Substitutions in a minibinder against the UPF0434 protein ENL64_01690

The target was the UPF0434 protein ENL64_01690 from Chloroflexota.

Target sequence: MPVHPDLLEILVCPADKDPVEYVKEGEAEWLVCHTCGRRYPVREDIPVMLIEEGDKYRDERLIRPTS

Starting binder sequence: SLEERLKRMIKMRLNAFIVNAADEMPRVVKERGADGGFEILDREYRELKSLIESKPVSEEFRRAMKRFLKAFLNDMKGHVEKLANQ

Predicted starting complex, target first:
């Protein structure tokens, strides 16, 4: 079962309060914050919305300038 | 519709719980220990669970929100334990 659409609509980066983007890379699923580069893993179709977990998988290359 | 407005309210409350817990738990644990953190998390969980269960929304939506809420509670309790051991 995929991440519920109603959750995707409202979830934000808990650090920045900005919207997150759902990204699937093979079997791995992420909610990505393009403000800070944090990635929140999806486990059993539930996002792990903890700053510490997002920090663990942070990737500065995913940071985007303001649109 | 009434159902869509109620779903939006539930989602806003859930999002607020996520953000407020992230902002406040380090301070709460520092000031009041892990038990203080657990007390706040358990209270917010019970209030949100009751809200989700009390509103006339689809069972599919209700199940999805409760499933996420329980998982988040468990995740945050683990975080509180880590904070308390620093």
């Amino acid at each position: 079962m995929p991440v519920h659409p109603d959750l995707l609509e409202i979830l934000v980066c808990p650090a920045d309060k900005d919207p997150v983007e759902y990204v699937k890379e093979g079997e791995a699923e992420w909610l990505v914050c393009h403000t800070c580069g944090r990635r929140y893993p999806v486990r059993e179709d539930i996002p792990v919305m903890l700053i510490e977990e997002g920090d663990k998988y942070r990737d500065e290359r995913l940071i985007r300038p303001t649109s | 519709s009434l159902e869509e407005r109620l779903k939006r309210m539930i989602k806003m409350r859930l999002n607020a719980f996520i953000v407020n817990a992230a902002d406040e738990m380090p301070r709460v644990v520092k000031e009041r220990g892990a038990d203080g953190g657990f007390e706040i998390l358990d209270r917010e969980y019970r209030e949100l669970k009751s809200l989700i269960e009390s509103k006339p929304v689809s069972e599919e939506f209700r199940r999805a929100m409760k499933r996420f809420l329980k998982a988040f509670l468990n995740d945050m309790k683990g975080h509180v334990e880590k904070l308390a051991n620093q």

All structures described here, and all gains, losses and ties in binding, were computed rather than measured.

1. When Lys11Arg + Ala22Asn was modelled in the starting binder, the complex was stabilized. Both positions lie in binder helix 1. Arg11 kept the lysine's contacts with target Asp6 and Ile10 but lost its salt bridge to Glu9. Whereas Ala22 had only rested against target Ile51, Asn22 also reached Pro14 and hydrogen-bonded to the backbone of Met49 and Ile51. An amide pairs well with exposed backbone, making Asn22 the likelier source of the gain, although the substitutions were not separated. This candidate became the baseline.

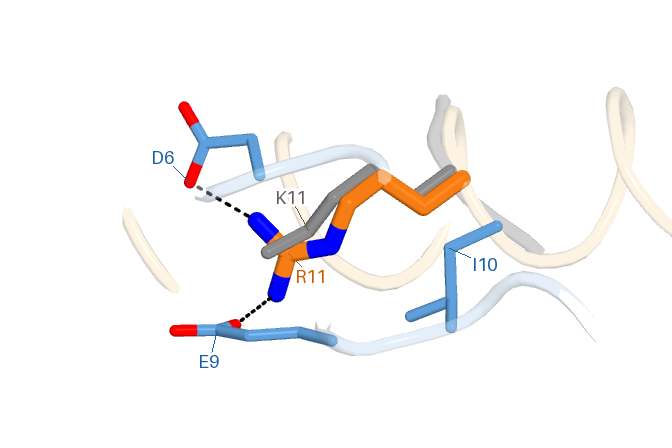
Lys11Arg, with the old side chain in gray, the new one in orange, and target Asp6, Glu9 and Ile10 in blue. Only one of the repeated predictions is pictured each time, with dashes for its possible hydrogen bonds; the text goes by what most predictions agree on, which may be fewer bonds.

2. Following Asn22Tyr, the complex showed severely impaired predicted binding, and the baseline was retained. The tyrosine still touched target Ile51 and made a hydrogen bond to Glu52, but the Pro14 contact and the bonds to the Met49 and Ile51 backbone disappeared. A bond to a flexible side chain was apparently a poor replacement for that backbone pairing.

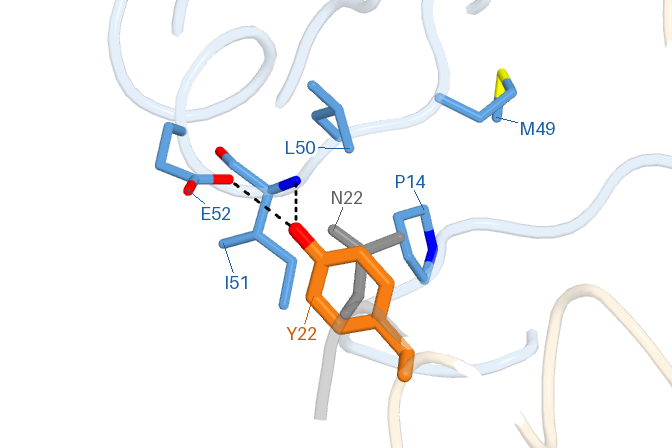
Asn22Tyr beside target Pro14, Met49, Ile51 and Glu52.

3. Were the binder to take on Asn22Phe + Asp75Asn, the predicted result would be a large loss of binding. Phe22 lay against target Pro14, Met49, Leu50 and Ile51, but its ring could not supply the backbone hydrogen bonds. In binder helix 3, Asn75 met target Leu50 as the aspartate had. The resemblance to candidate 2 pointed to position 22, without excluding a cost at 75. Neither substitution was kept.

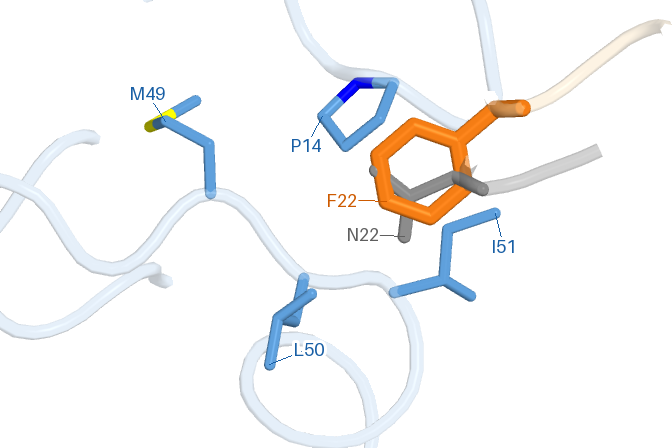
Asn22Phe with target Pro14, Met49, Leu50 and Ile51.

4. Phe61Ala, when placed in the baseline, shifted predicted binding favorably. This helix 3 position touched target Asp6 with either side chain. Elsewhere, binder Leu14, Asn15 and Phe68 gained contacts with target Ile10, Val12 and Leu11, respectively, while binder Arg11 lost hold of Asp6 and Met65 left target Leu7. Removing the bulky ring may have let the helices settle differently against the target. The candidate became the new baseline.

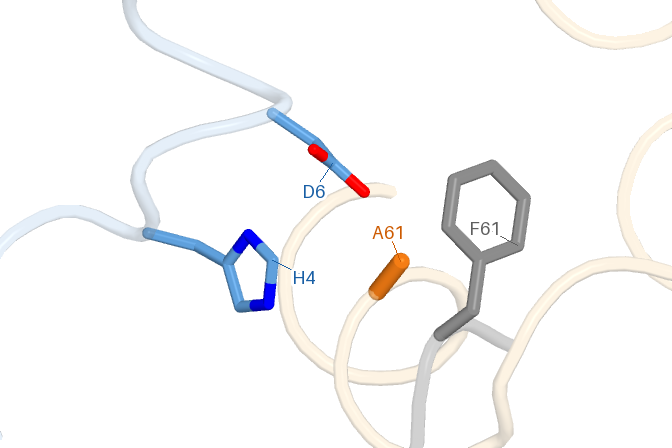
Phe61Ala near target His4 and Asp6.

5. The expectation from modelling was that Phe72His would weaken binding. In helix 3, Phe72 had leaned on target Leu50, whereas the histidine touched Met49 instead. Both target residues are hydrophobic, so the smaller, more polar ring probably suited this loop less well. The salt bridge from binder Lys7 to target Asp6 was also lost. Phenylalanine was retained.

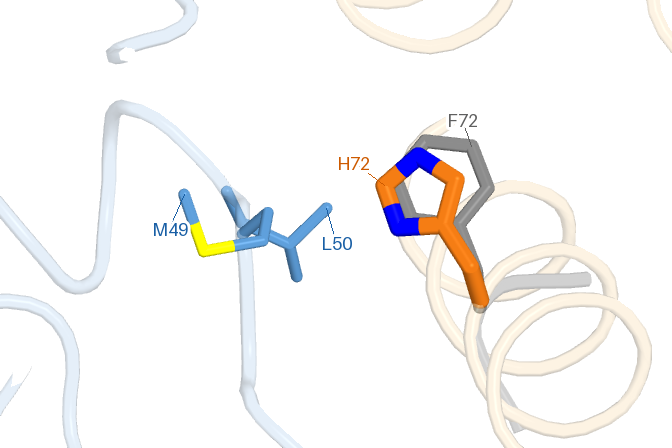
Phe72His alongside target Met49 and Leu50.

6. The modelled interaction of the Ile18Arg + Val19Trp variant lost much strength against the baseline, and the pair was discarded. In helix 1, Ile18 had grazed target Leu11, Pro14 and Met49, while Arg18 lay on Pro14. Trp19 kept the valine's contact with target Lys17 but not with Pro14, and binder Leu14 and Asn15 lost contacts around target Ile10 and Val12. A charge in nonpolar surroundings, the added bulk, or both could have been responsible.

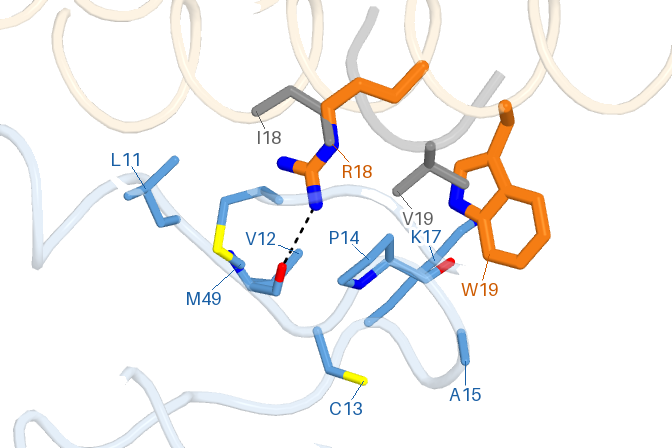
Ile18Arg + Val19Trp with target residues including Leu11, Pro14, Lys17 and Met49.

7. When Lys7His was modelled, the stability of the complex was essentially unaffected. Lys7 in helix 1 had formed a salt bridge with target Asp6, whereas the shorter histidine made no lasting contact. The bridge therefore seemed to contribute little, as is common for ion pairs exposed to water. The baseline kept its lysine.

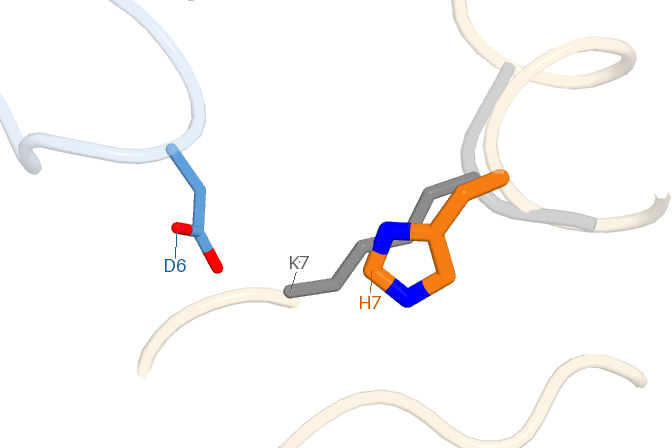
Lys7His and target Asp6.

8. Following Ala61Phe + Asp75Gln, computed binding was impaired. Gln75 preserved the contact with target Leu50, added Val48, and hydrogen-bonded to the backbone of Pro47 and Met49. Phe61 still touched target Asp6, but its return came with loss of the contacts that binder Leu14 and Asn15 had gained in candidate 4. That reversal plausibly outweighed any benefit from the glutamine, whose own effect remained unknown. The baseline was unchanged.

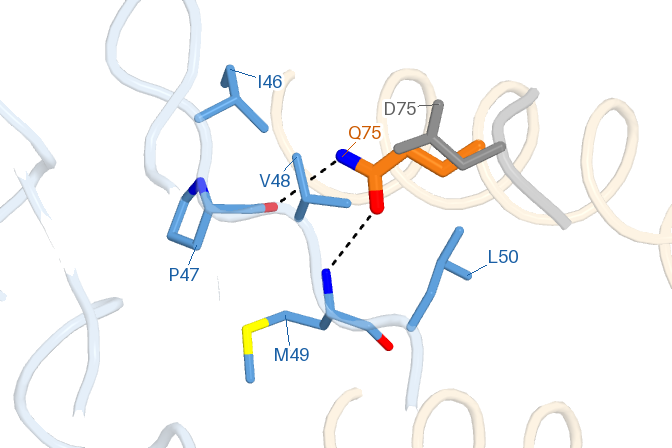
Asp75Gln beside the target stretch from Ile46 to Leu50.

9. Were the baseline to take on Arg11Leu + Ile18Val, the predicted result would be a large improvement in binding. Arg11 had been touching only target Ile10, while the leucine packed against both Asp6 and Ile10. Val18, like the isoleucine, merely brushed target Leu11, Pro14 and Met49. Binder Asp23 gained a salt bridge to target Lys17 and Glu60 a hydrogen bond to target His4, although binder Leu14 and Asn15 lost contacts. Leucine may have better matched the nonpolar surface of Ile10, and the smaller valine may have eased the fit, but neither was tested alone. Both were carried forward in the new baseline.

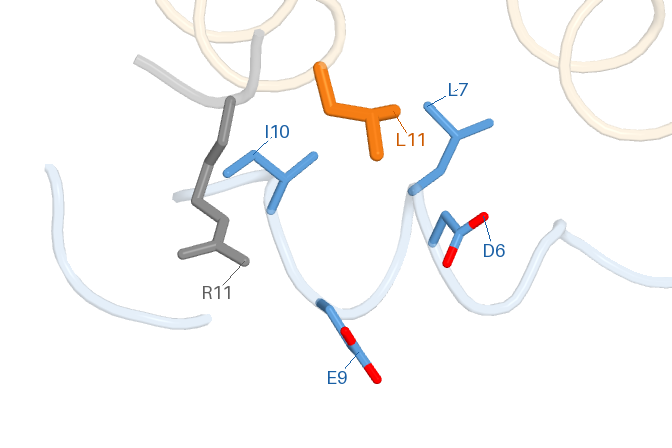
Arg11Leu with target Asp6, Leu7, Glu9 and Ile10.

10. Asn15Ala, when placed in the baseline, left predicted binding about where it was and was not adopted. The alanine, in helix 1, maintained contact with target Ile10 but gave up a hydrogen bond to the Val12 backbone. Unlike the bonds from binder Asn22, this one appeared dispensable, perhaps because it only just repaid the cost of removing water from the amide.

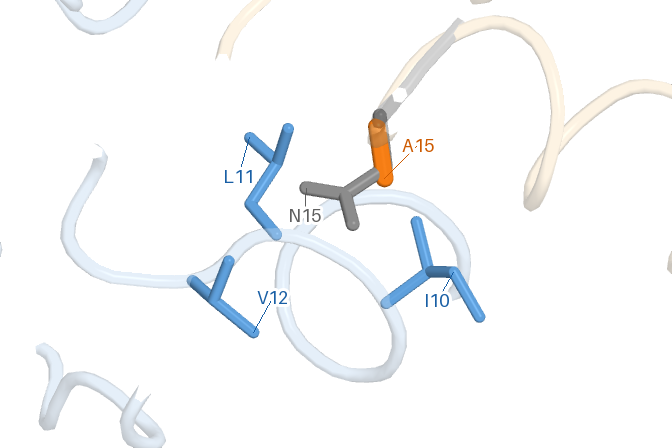
Asn15Ala next to target Ile10, Leu11 and Val12.

11. The expectation for Leu6Glu was that binding would remain about the same. Neither side chain at this helix 1 position made a persistent contact with the target, which probably explains why even a new charge was tolerated. Leucine stayed in the baseline.

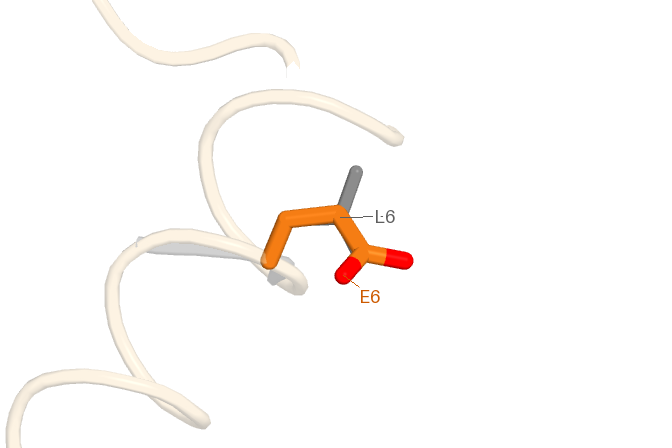
Leu6Glu, with no target residue near enough to be drawn.

12. The interaction made by the Asp75Glu + Lys82Arg variant roughly kept the predicted strength of the baseline. Both substitutions conserved charge in helix 3. Glu75 reached target Val48 as well as Leu50, and Arg82 retained the salt bridge to target Glu52 while also lying against it. The extra contacts brought no evident advantage, and the pair was not taken forward.

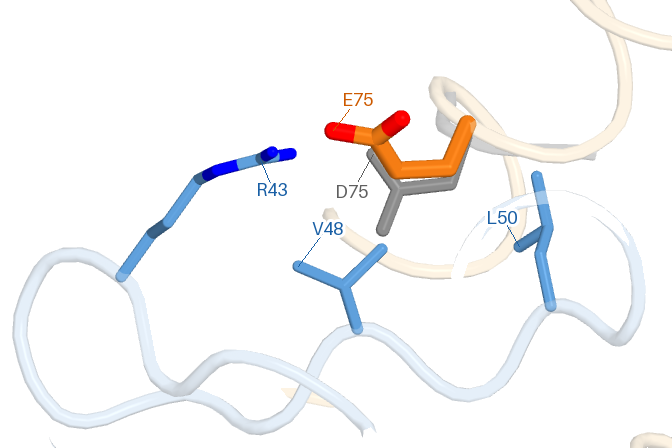
Asp75Glu with target Arg43, Val48 and Leu50.

13. When Asp75Pro was modelled, the complex was strongly destabilized. Proline touched target Leu50 just as aspartate had, so the local contacts did not explain the loss. A likely cause lay within the binder, since proline lacks the backbone amide hydrogen that a helix uses and could have distorted helix 3. Aspartate was retained.

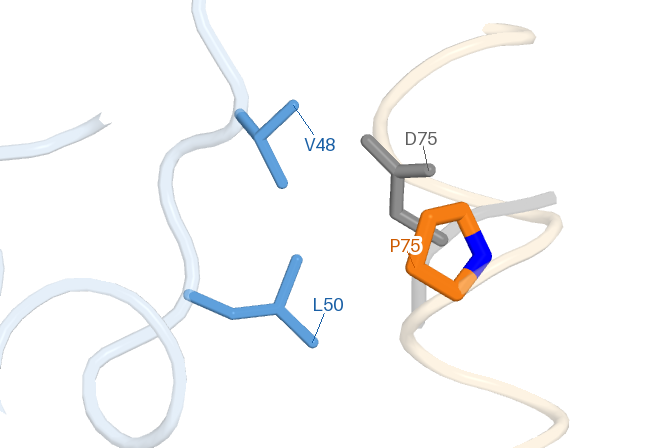
Asp75Pro near target Val48 and Leu50.

14. Following Val19Met + Asn22Val, the complex showed far poorer predicted binding, and the baseline stood. Met19 extended the valine's contact with target Lys17 to Val12 and Pro14. Val22 still sat against target Pro14 and Ile51 but could not bond to the Met49 and Ile51 backbone. Since valine is small, this suggested that the missing hydrogen bonds mattered apart from bulk, though Met19 may have shared the blame.

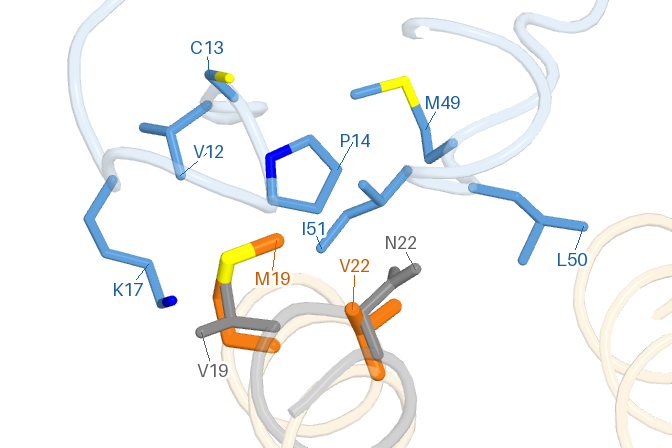
Val19Met + Asn22Val with target residues including Val12, Pro14, Lys17, Met49 and Ile51.

15. Were the binder to take on His79Tyr, no appreciable change in binding would be expected. His79 in helix 3 both touched target Glu52 and hydrogen-bonded to it, whereas tyrosine kept only the packing. Either ring seemed adequate here, with the bond adding little. The baseline kept histidine.

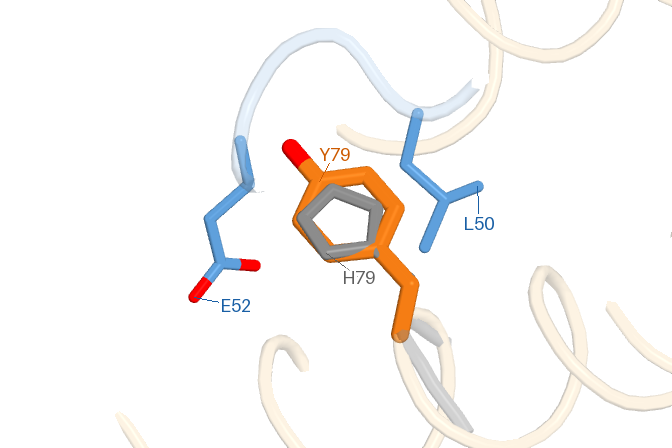
His79Tyr beside target Leu50 and Glu52.

16. Asn22Val + Asp75Met, when placed in the baseline, shifted predicted binding very unfavorably and was rejected. The binder could not be positioned reliably on the target, so no new contacts could be assigned. Valine necessarily removed the amide that had bonded to target Met49 and Ile51, in keeping with the earlier losses, but the effect of replacing the aspartate next to target Leu50 could not be separated.

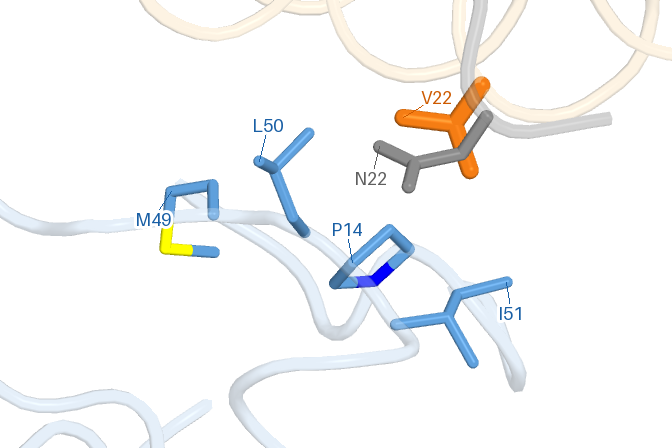
Asn22Val with target Pro14, Met49, Leu50 and Ile51.

The best design overall was candidate 9, which differed from the start by Lys11Leu + Ile18Val + Ala22Asn + Phe61Ala. It was predicted to bind far better than the starting binder, and its interface was modelled with confidence.

Final binder sequence: SLEERLKRMILMRLNAFVVNANDEMPRVVKERGADGGFEILDREYRELKSLIESKPVSEEARRAMKRFLKAFLNDMKGHVEKLANQ

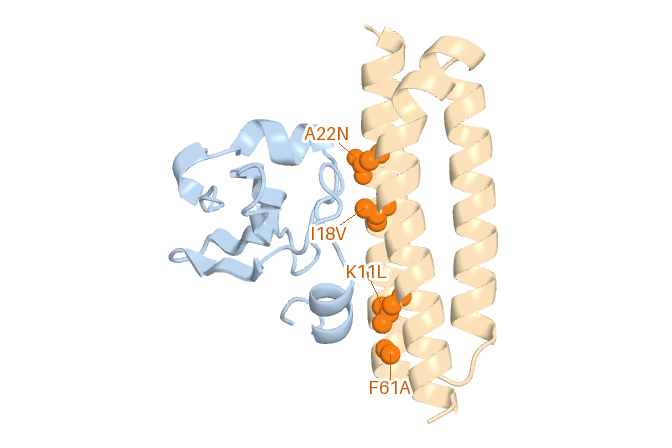
The final complex, with the target in pale blue, the binder in pale orange and the side chains that differ from the start as orange spheres.

The predictions most consistently favored asparagine at binder position 22, where its amide paired with the backbone of target Met49 and Ile51. Every candidate that replaced it with an aromatic residue or valine fared far worse. Elsewhere in helix 1, they favored leucine at 11, against target Asp6 and Ile10, in combination with a compact valine at 18. Arginine at 18 together with tryptophan at 19 was strongly disfavored.

In helix 3, the predictions preferred a small alanine to phenylalanine at 61, and a hydrophobic phenylalanine to histidine at 72, beside target Met49 and Leu50. Binder Phe68 covered target Leu7, Leu11, Pro47 and Met49, although it was never varied. Position 75 accommodated either acidic side chain, but proline was to be avoided. The polar bonds made by binder Lys7, Asn15 and His79 could each be lost at little predicted cost. Overall, the models favored a binder with unbroken helices, closely fitting nonpolar side chains and an amide placed against the target's loop backbone.